Interviewer: The most distinctive residue of this site is a phenylalanine, on a strand leading into three consecutive aspartates. The target is tRNA 5-methylaminomethyl-2-thiouridine synthase, or possibly one domain of it.

The target sequence is: MPRYFFHIDNHKPFRDDDGEELPDDNAAWREALRTLRTLESNLDPGQHWRLSVRGPRGPLFDITVDTARLG

The starting nanobody is: QVQLVESGGGLVQPGGSLRLSCAASGFTSSNHAMGWFRQDPGKEREFVAALLWNGVPIAYADSVKGRFTISRDNAKNTLYLQMNNPKPEDTAVYYCARAQYKLSLSDEEDVGYWGQGTQVTVSS

How should I read what follows?

Designer: Every structure and change in binding here is a prediction, with no laboratory measurement behind it. Numbering is sequential along each chain. Each candidate is compared with the parent, the best design so far, which initially has no reliable pose on the target.

Interviewer: What happens with G55Y in CDR2 and Y101L in CDR3?

Designer: The calculation is indifferent. Adding a ring to one loop and removing one from the other leaves the pose unsettled, so the parent stays.

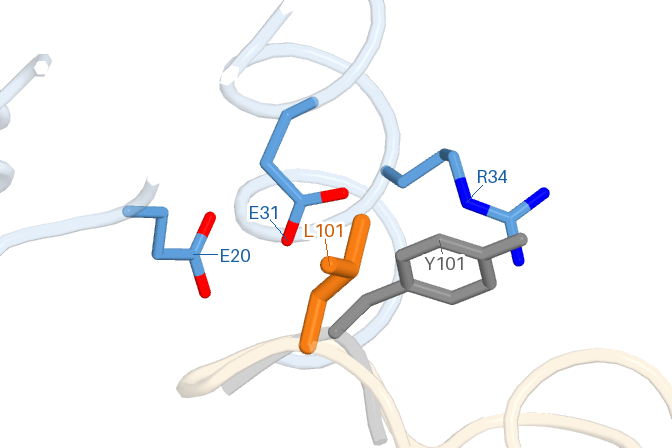
Y101L near target E20, E31 and R34, with the old side chain gray, the new one orange and target residues blue. Dashes in these pictures mark polar contacts in a single prediction; the description keeps to bonds found in a majority of the models.

Interviewer: And S29R in CDR1, with W53Y and Y101N?

Designer: Predicted affinity is about the same. There is still no dependable pose to interpret, and none is kept.

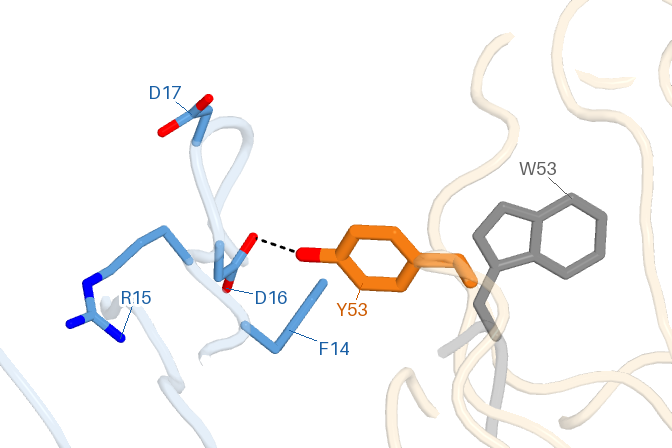
W53Y with target F14, R15, D16 and D17.

Interviewer: What about I58T with Y101H?

Designer: The modelled interaction is essentially unchanged. These more polar side chains leave the placement uncertain, and the parent remains.

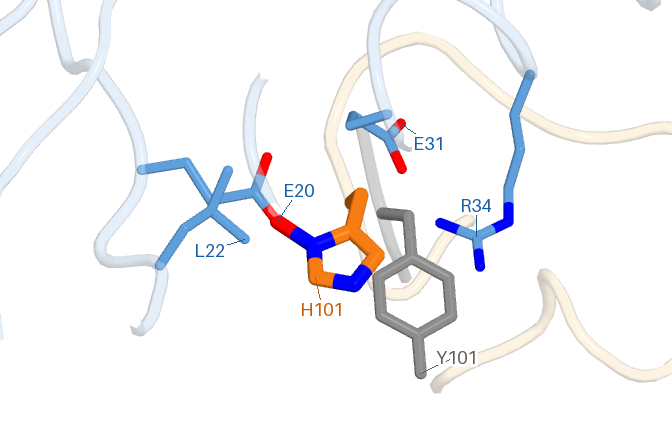
Y101H with target E20, L22, E31 and R34.

Interviewer: How do W53S and I58L fare in CDR2?

Designer: They are expected to enhance affinity, and both enter the parent. A defined pose appears, with L58 resting against T38 and L39 on the target helix and S53 grazing target F14. Removing the bulky tryptophan may let the loop approach, or leucine may fit the helix better; the pair does not separate these possibilities.

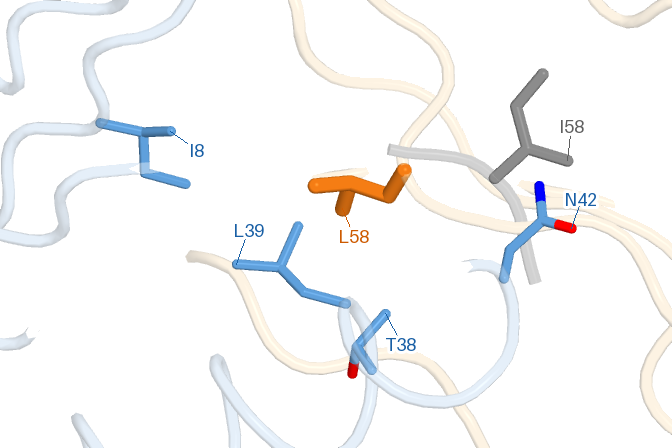
I58L with target I8, T38, L39 and N42.

Interviewer: Then S29M, N54L and D107Q?

Designer: That candidate is disfavored by the calculation and dropped. The pose becomes unreliable again. In the parent, N54 lies against target F14 and hydrogen-bonds to the P13 backbone, D107 forms a salt bridge with target R37, and S29 brushes target D18. A leucine side chain cannot make that hydrogen bond and glutamine lacks the charge, so either loss might matter.

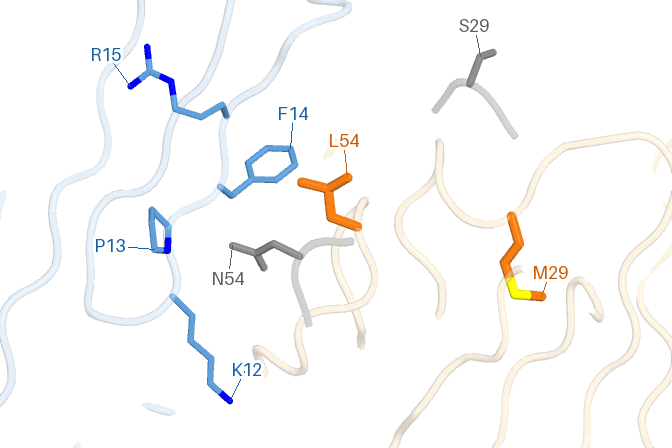
N54L and S29M with target K12, P13, F14 and R15.

Interviewer: What do V56T and P57I do?

Designer: The modelled interaction gets stronger, and both are kept. V56 leans on target K12, whereas T56 lies against target W49, and binder N54 takes up packing on K12. Position 57 only skims W49 either way. Binder K65 loses a hydrogen bond to target N42, but CDR2 may sit better overall.

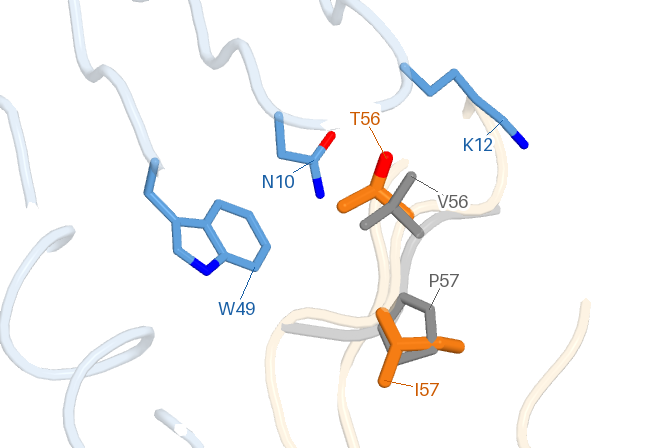
V56T and P57I with target N10, K12 and W49.

Interviewer: And S104A alone, in CDR3?

Designer: It is predicted to be advantageous and joins the parent. Serine packs against target R34 and hydrogen-bonds to T35, including its backbone, while alanine retains only the packing. Those bonds apparently are dispensable. Alanine may fit this spot without the cost of stripping water from a hydroxyl.

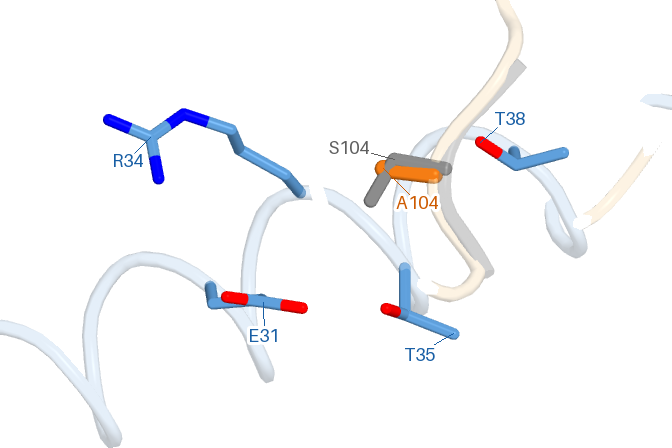
S104A with target E31, R34, T35 and T38.

Interviewer: What about L52I and L103M?

Designer: They are predicted to be tolerated, without a gain, so the parent stands. I52 keeps target F14 but loses I8. M103 keeps target F6, I8 and F14 but loses T35, while binder K102 gains F6. This hydrophobic patch seems to accept some variation in side-chain shape.

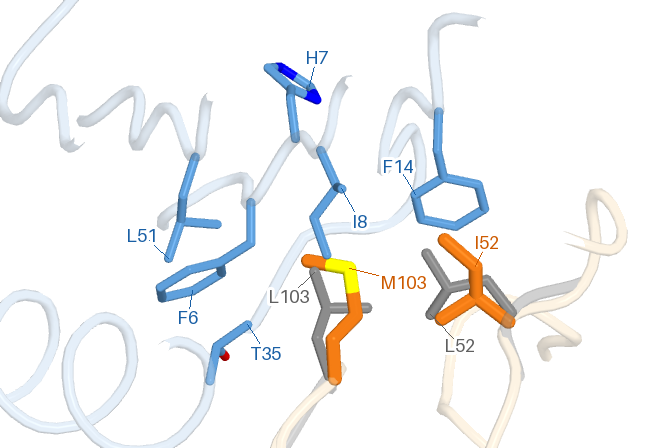
L103M and L52I with target F6, H7, I8, F14, T35 and L51.

Interviewer: How about S29F with K102R?

Designer: The pair is expected to reduce affinity sharply and is discarded. S29 hydrogen-bonds to target D18, whereas phenylalanine finds no lasting partner. Arginine preserves the lysine's salt bridge to target D16 and bond to the G19 backbone, and adds a bridge to E20. However, binder N31 loses target F14, N54 loses its backbone bond to K12, and T56 shifts from W49 to K12. The disturbance thus reaches both CDR1 and CDR2.

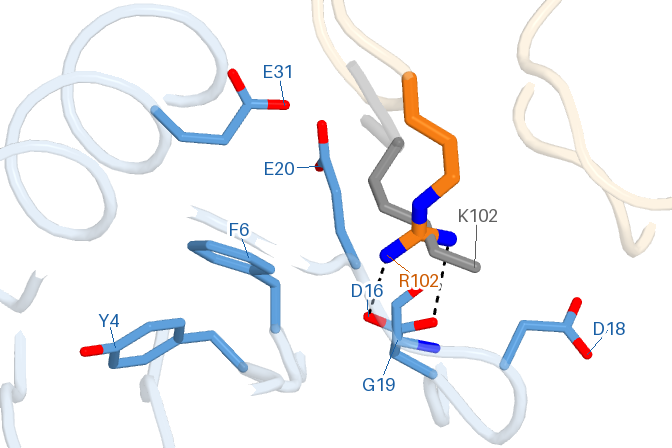
K102R with target Y4, F6, D16, D18, G19, E20 and E31.

Interviewer: And K102R with L105I and D110H?

Designer: This is predicted to destabilize the complex greatly, so nothing carries forward. R102 again bridges target D16 and E20, but also approaches the positively charged R3. Histidine trades the salt bridge between D110 and target R37 for contact with R34, while binder Y101 moves from R34 to E20. Position 105 keeps its backbone bond to target T38. Both arginine candidates do poorly, though neither isolates that replacement.

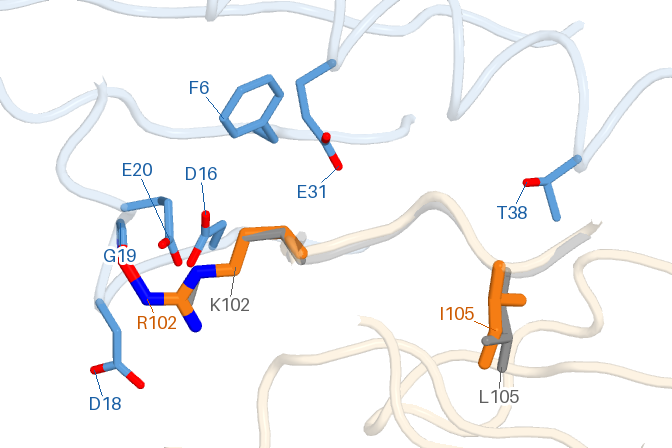
K102R and L105I with target F6, D16, D18, G19, E20, E31 and T38.

Interviewer: What comes of H32Y, A104G and E108P?

Designer: The calculation favors them, and they make the new parent. Y32 just reaches target E20, where histidine has no steady partner. Glycine exchanges alanine's packing on target R34 for glancing contact with R34, T35 and T38, and binder K102 gains F6. Position 108 has no lasting target contact either way. Proline might stiffen CDR3, but the contacts do not clearly explain the gain.

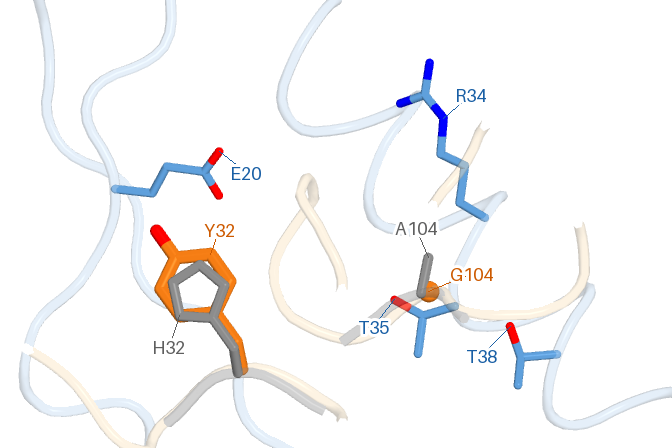
A104G and H32Y with target E20, R34, T35 and T38.

Interviewer: What about G104E by itself?

Designer: It is predicted to be severely damaging and is rejected. No reliable pose remains. Glycine lies close to target R34, T35 and T38, so there is probably too little room for glutamate, despite the opposite charge nearby. That fits the poses obtained with serine and alanine, both small.

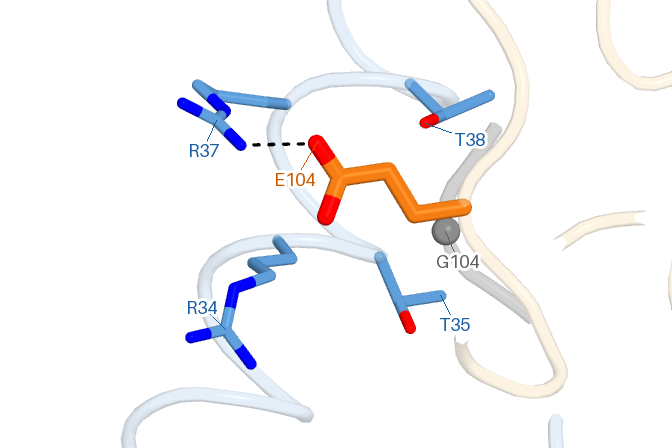
G104E with target R34, T35, R37 and T38.

Interviewer: And T56N, Y101Q and K102N?

Designer: The modelled interaction gets much weaker, and the parent is retained. The pose is again uncertain. These amides displace the threonine on target W49, the ring on E31 and R34, and the lysine that bridges D16 and lies along F6, G19 and E20. Lost packing and lost charge could both contribute.

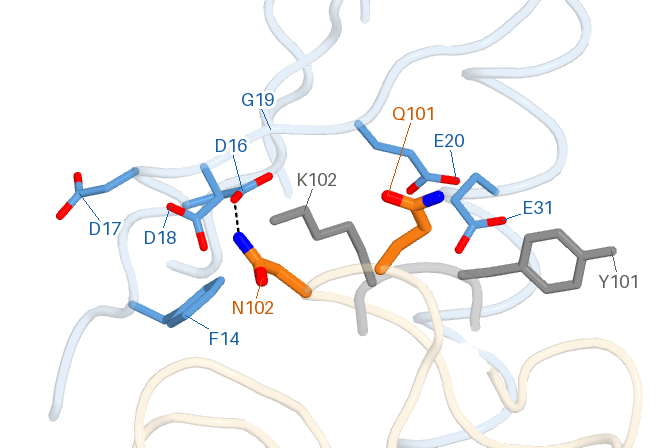
K102N and Y101Q with target F14, D16, D17, D18, G19, E20 and E31.

Interviewer: How does the calculation treat A99S, G104A and D107R?

Designer: They are predicted to stabilize the complex, and all are kept. Alanine restores packing on target R34, while position 99 has no steady target contact before or after. Surprisingly, R107 gives up a salt bridge to target R37 and lies against it despite their like charges. Arginines can stack, and binder D110 may offset the repulsion.

Elsewhere, binder Y101 gains a hydrogen bond to R34, K102 a salt bridge to D18, and N31 packing on D18, while S29 loses packing on D18 and L58 on L39. No single replacement can take the credit.

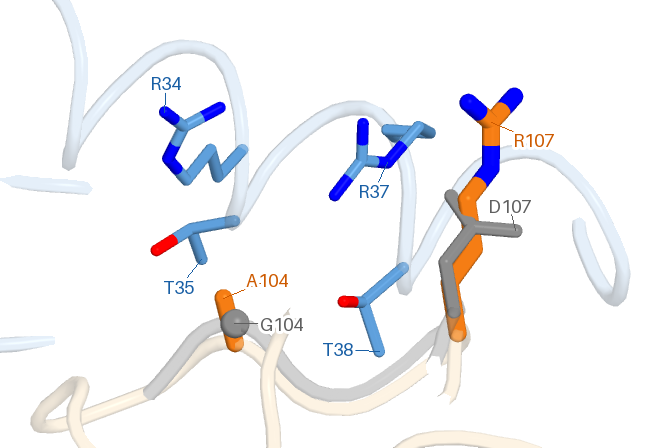
G104A and D107R with target R34, T35, R37 and T38.

Interviewer: What does Y101N do in this parent?

Designer: It is expected to reduce affinity substantially, so tyrosine stays. The ring packs against target E31 and R34 and hydrogen-bonds to R34. Asparagine touches E20 and E31 but loses R34, and binder K102 loses its backbone bond to E31. Tyrosine's reach and broad face probably brace the loop on the helix. The earliest replacements here could not reveal this, presumably because there was no settled pose to lose.

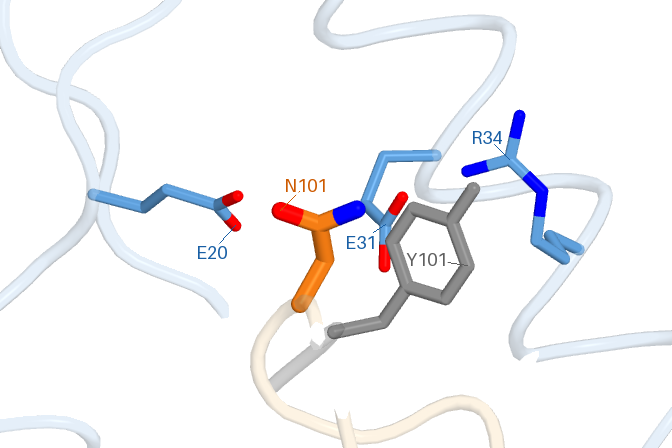
Y101N with target E20, E31 and R34.

Interviewer: And Y32R with K102P?

Designer: They are strongly disfavored by the calculation and not kept. Position 32 merely brushes target G19 and E20 either way. Proline still touches target F6 and D16, but loses the salt bridges to D16 and D18 and the hydrogen bonds to G19 and E31. Binder Y101 also loses its bond to R34. Proline has neither a charge nor a backbone NH, making it the likelier cause.

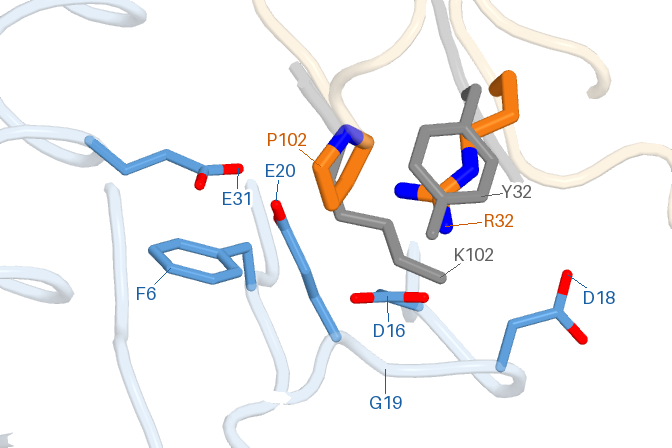
K102P and Y32R with target F6, D16, D18, G19, E20 and E31.

Interviewer: What about T56V and R107N?

Designer: The modelled interaction becomes far weaker, and the parent holds. Valine moves from target W49 back to K12, and binder N54 loses its packing there, reversing the earlier rearrangement. Asparagine hardly reaches target R37, against which arginine packs. Binder D110 gains a salt bridge to R34, apparently without compensating.

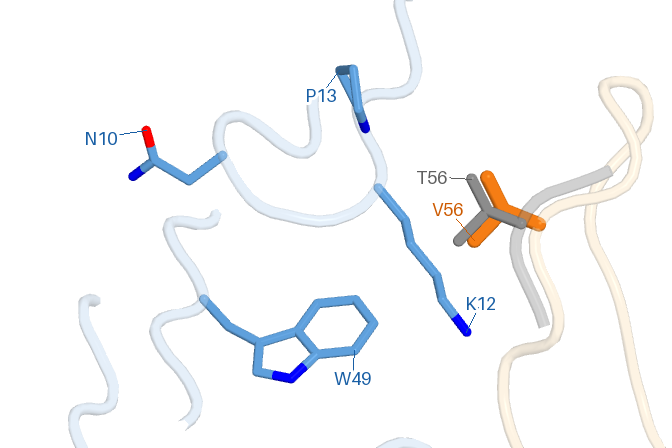
T56V with target N10, K12, P13 and W49.

Interviewer: And L52D with L105V?

Designer: They are predicted to be damaging and are set aside. D52 still touches target F14, and V105 keeps the backbone bond to T38. Binder T56 gains contacts with I8, K12 and F14, but N31 loses packing on F14 and D18, and N54 on K12. A charge against an aromatic ring is plausibly costly, though this pair cannot prove it.

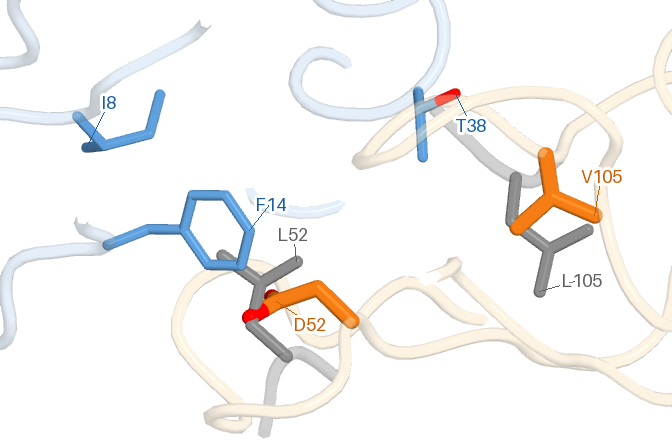
L52D and L105V with target I8, F14 and T38.

Interviewer: Which design comes out best overall?

Designer: The parent carrying H32Y, W53S, V56T, P57I, I58L, A99S, S104A, D107R and E108P. Its predicted binding is far better than the start's, with a confidently modelled interface.

Its sequence is: QVQLVESGGGLVQPGGSLRLSCAASGFTSSNYAMGWFRQDPGKEREFVAALLSNGTILAYADSVKGRFTISRDNAKNTLYLQMNNPKPEDTAVYYCARSQYKLALSRPEDVGYWGQGTQVTVSS

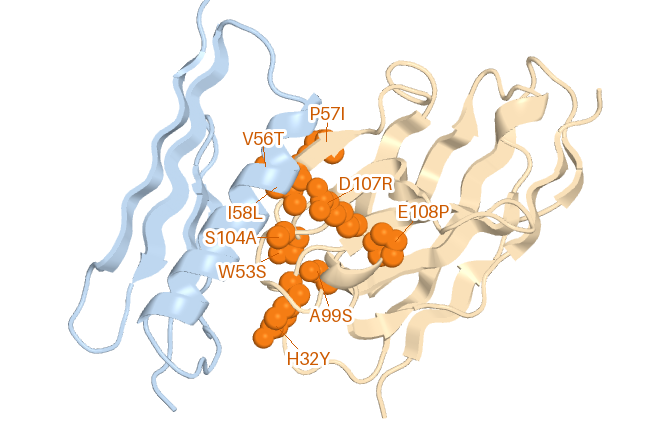
The whole final complex, with the target pale blue, the binder pale orange and side chains that differ from the start as orange spheres.

Interviewer: So what does this target want from a binder?

Designer: The predictions favor hydrophobic side chains at binder positions 52 and 103, covering target F14 and, from 103, F6 and I8. Around the acidic D16 to E20 loop, they favor lysine at 102 and small hydrogen-bonding residues at 29 and 31. Along the helix, they favor tyrosine at 101, a tiny residue at 104, leucine at 58, and R107 with D110 beside target R37. In CDR2, N54 holds target K12 through F14, and T56 meets W49.

The clearest computed penalties come from glutamate at 104 and asparagine at 101. Evidence from combined replacements also argues against exchanging lysine at 102 or placing a charge at 52. An added salt bridge is no guarantee of better predicted binding, so judge each replacement by what happens across the interface.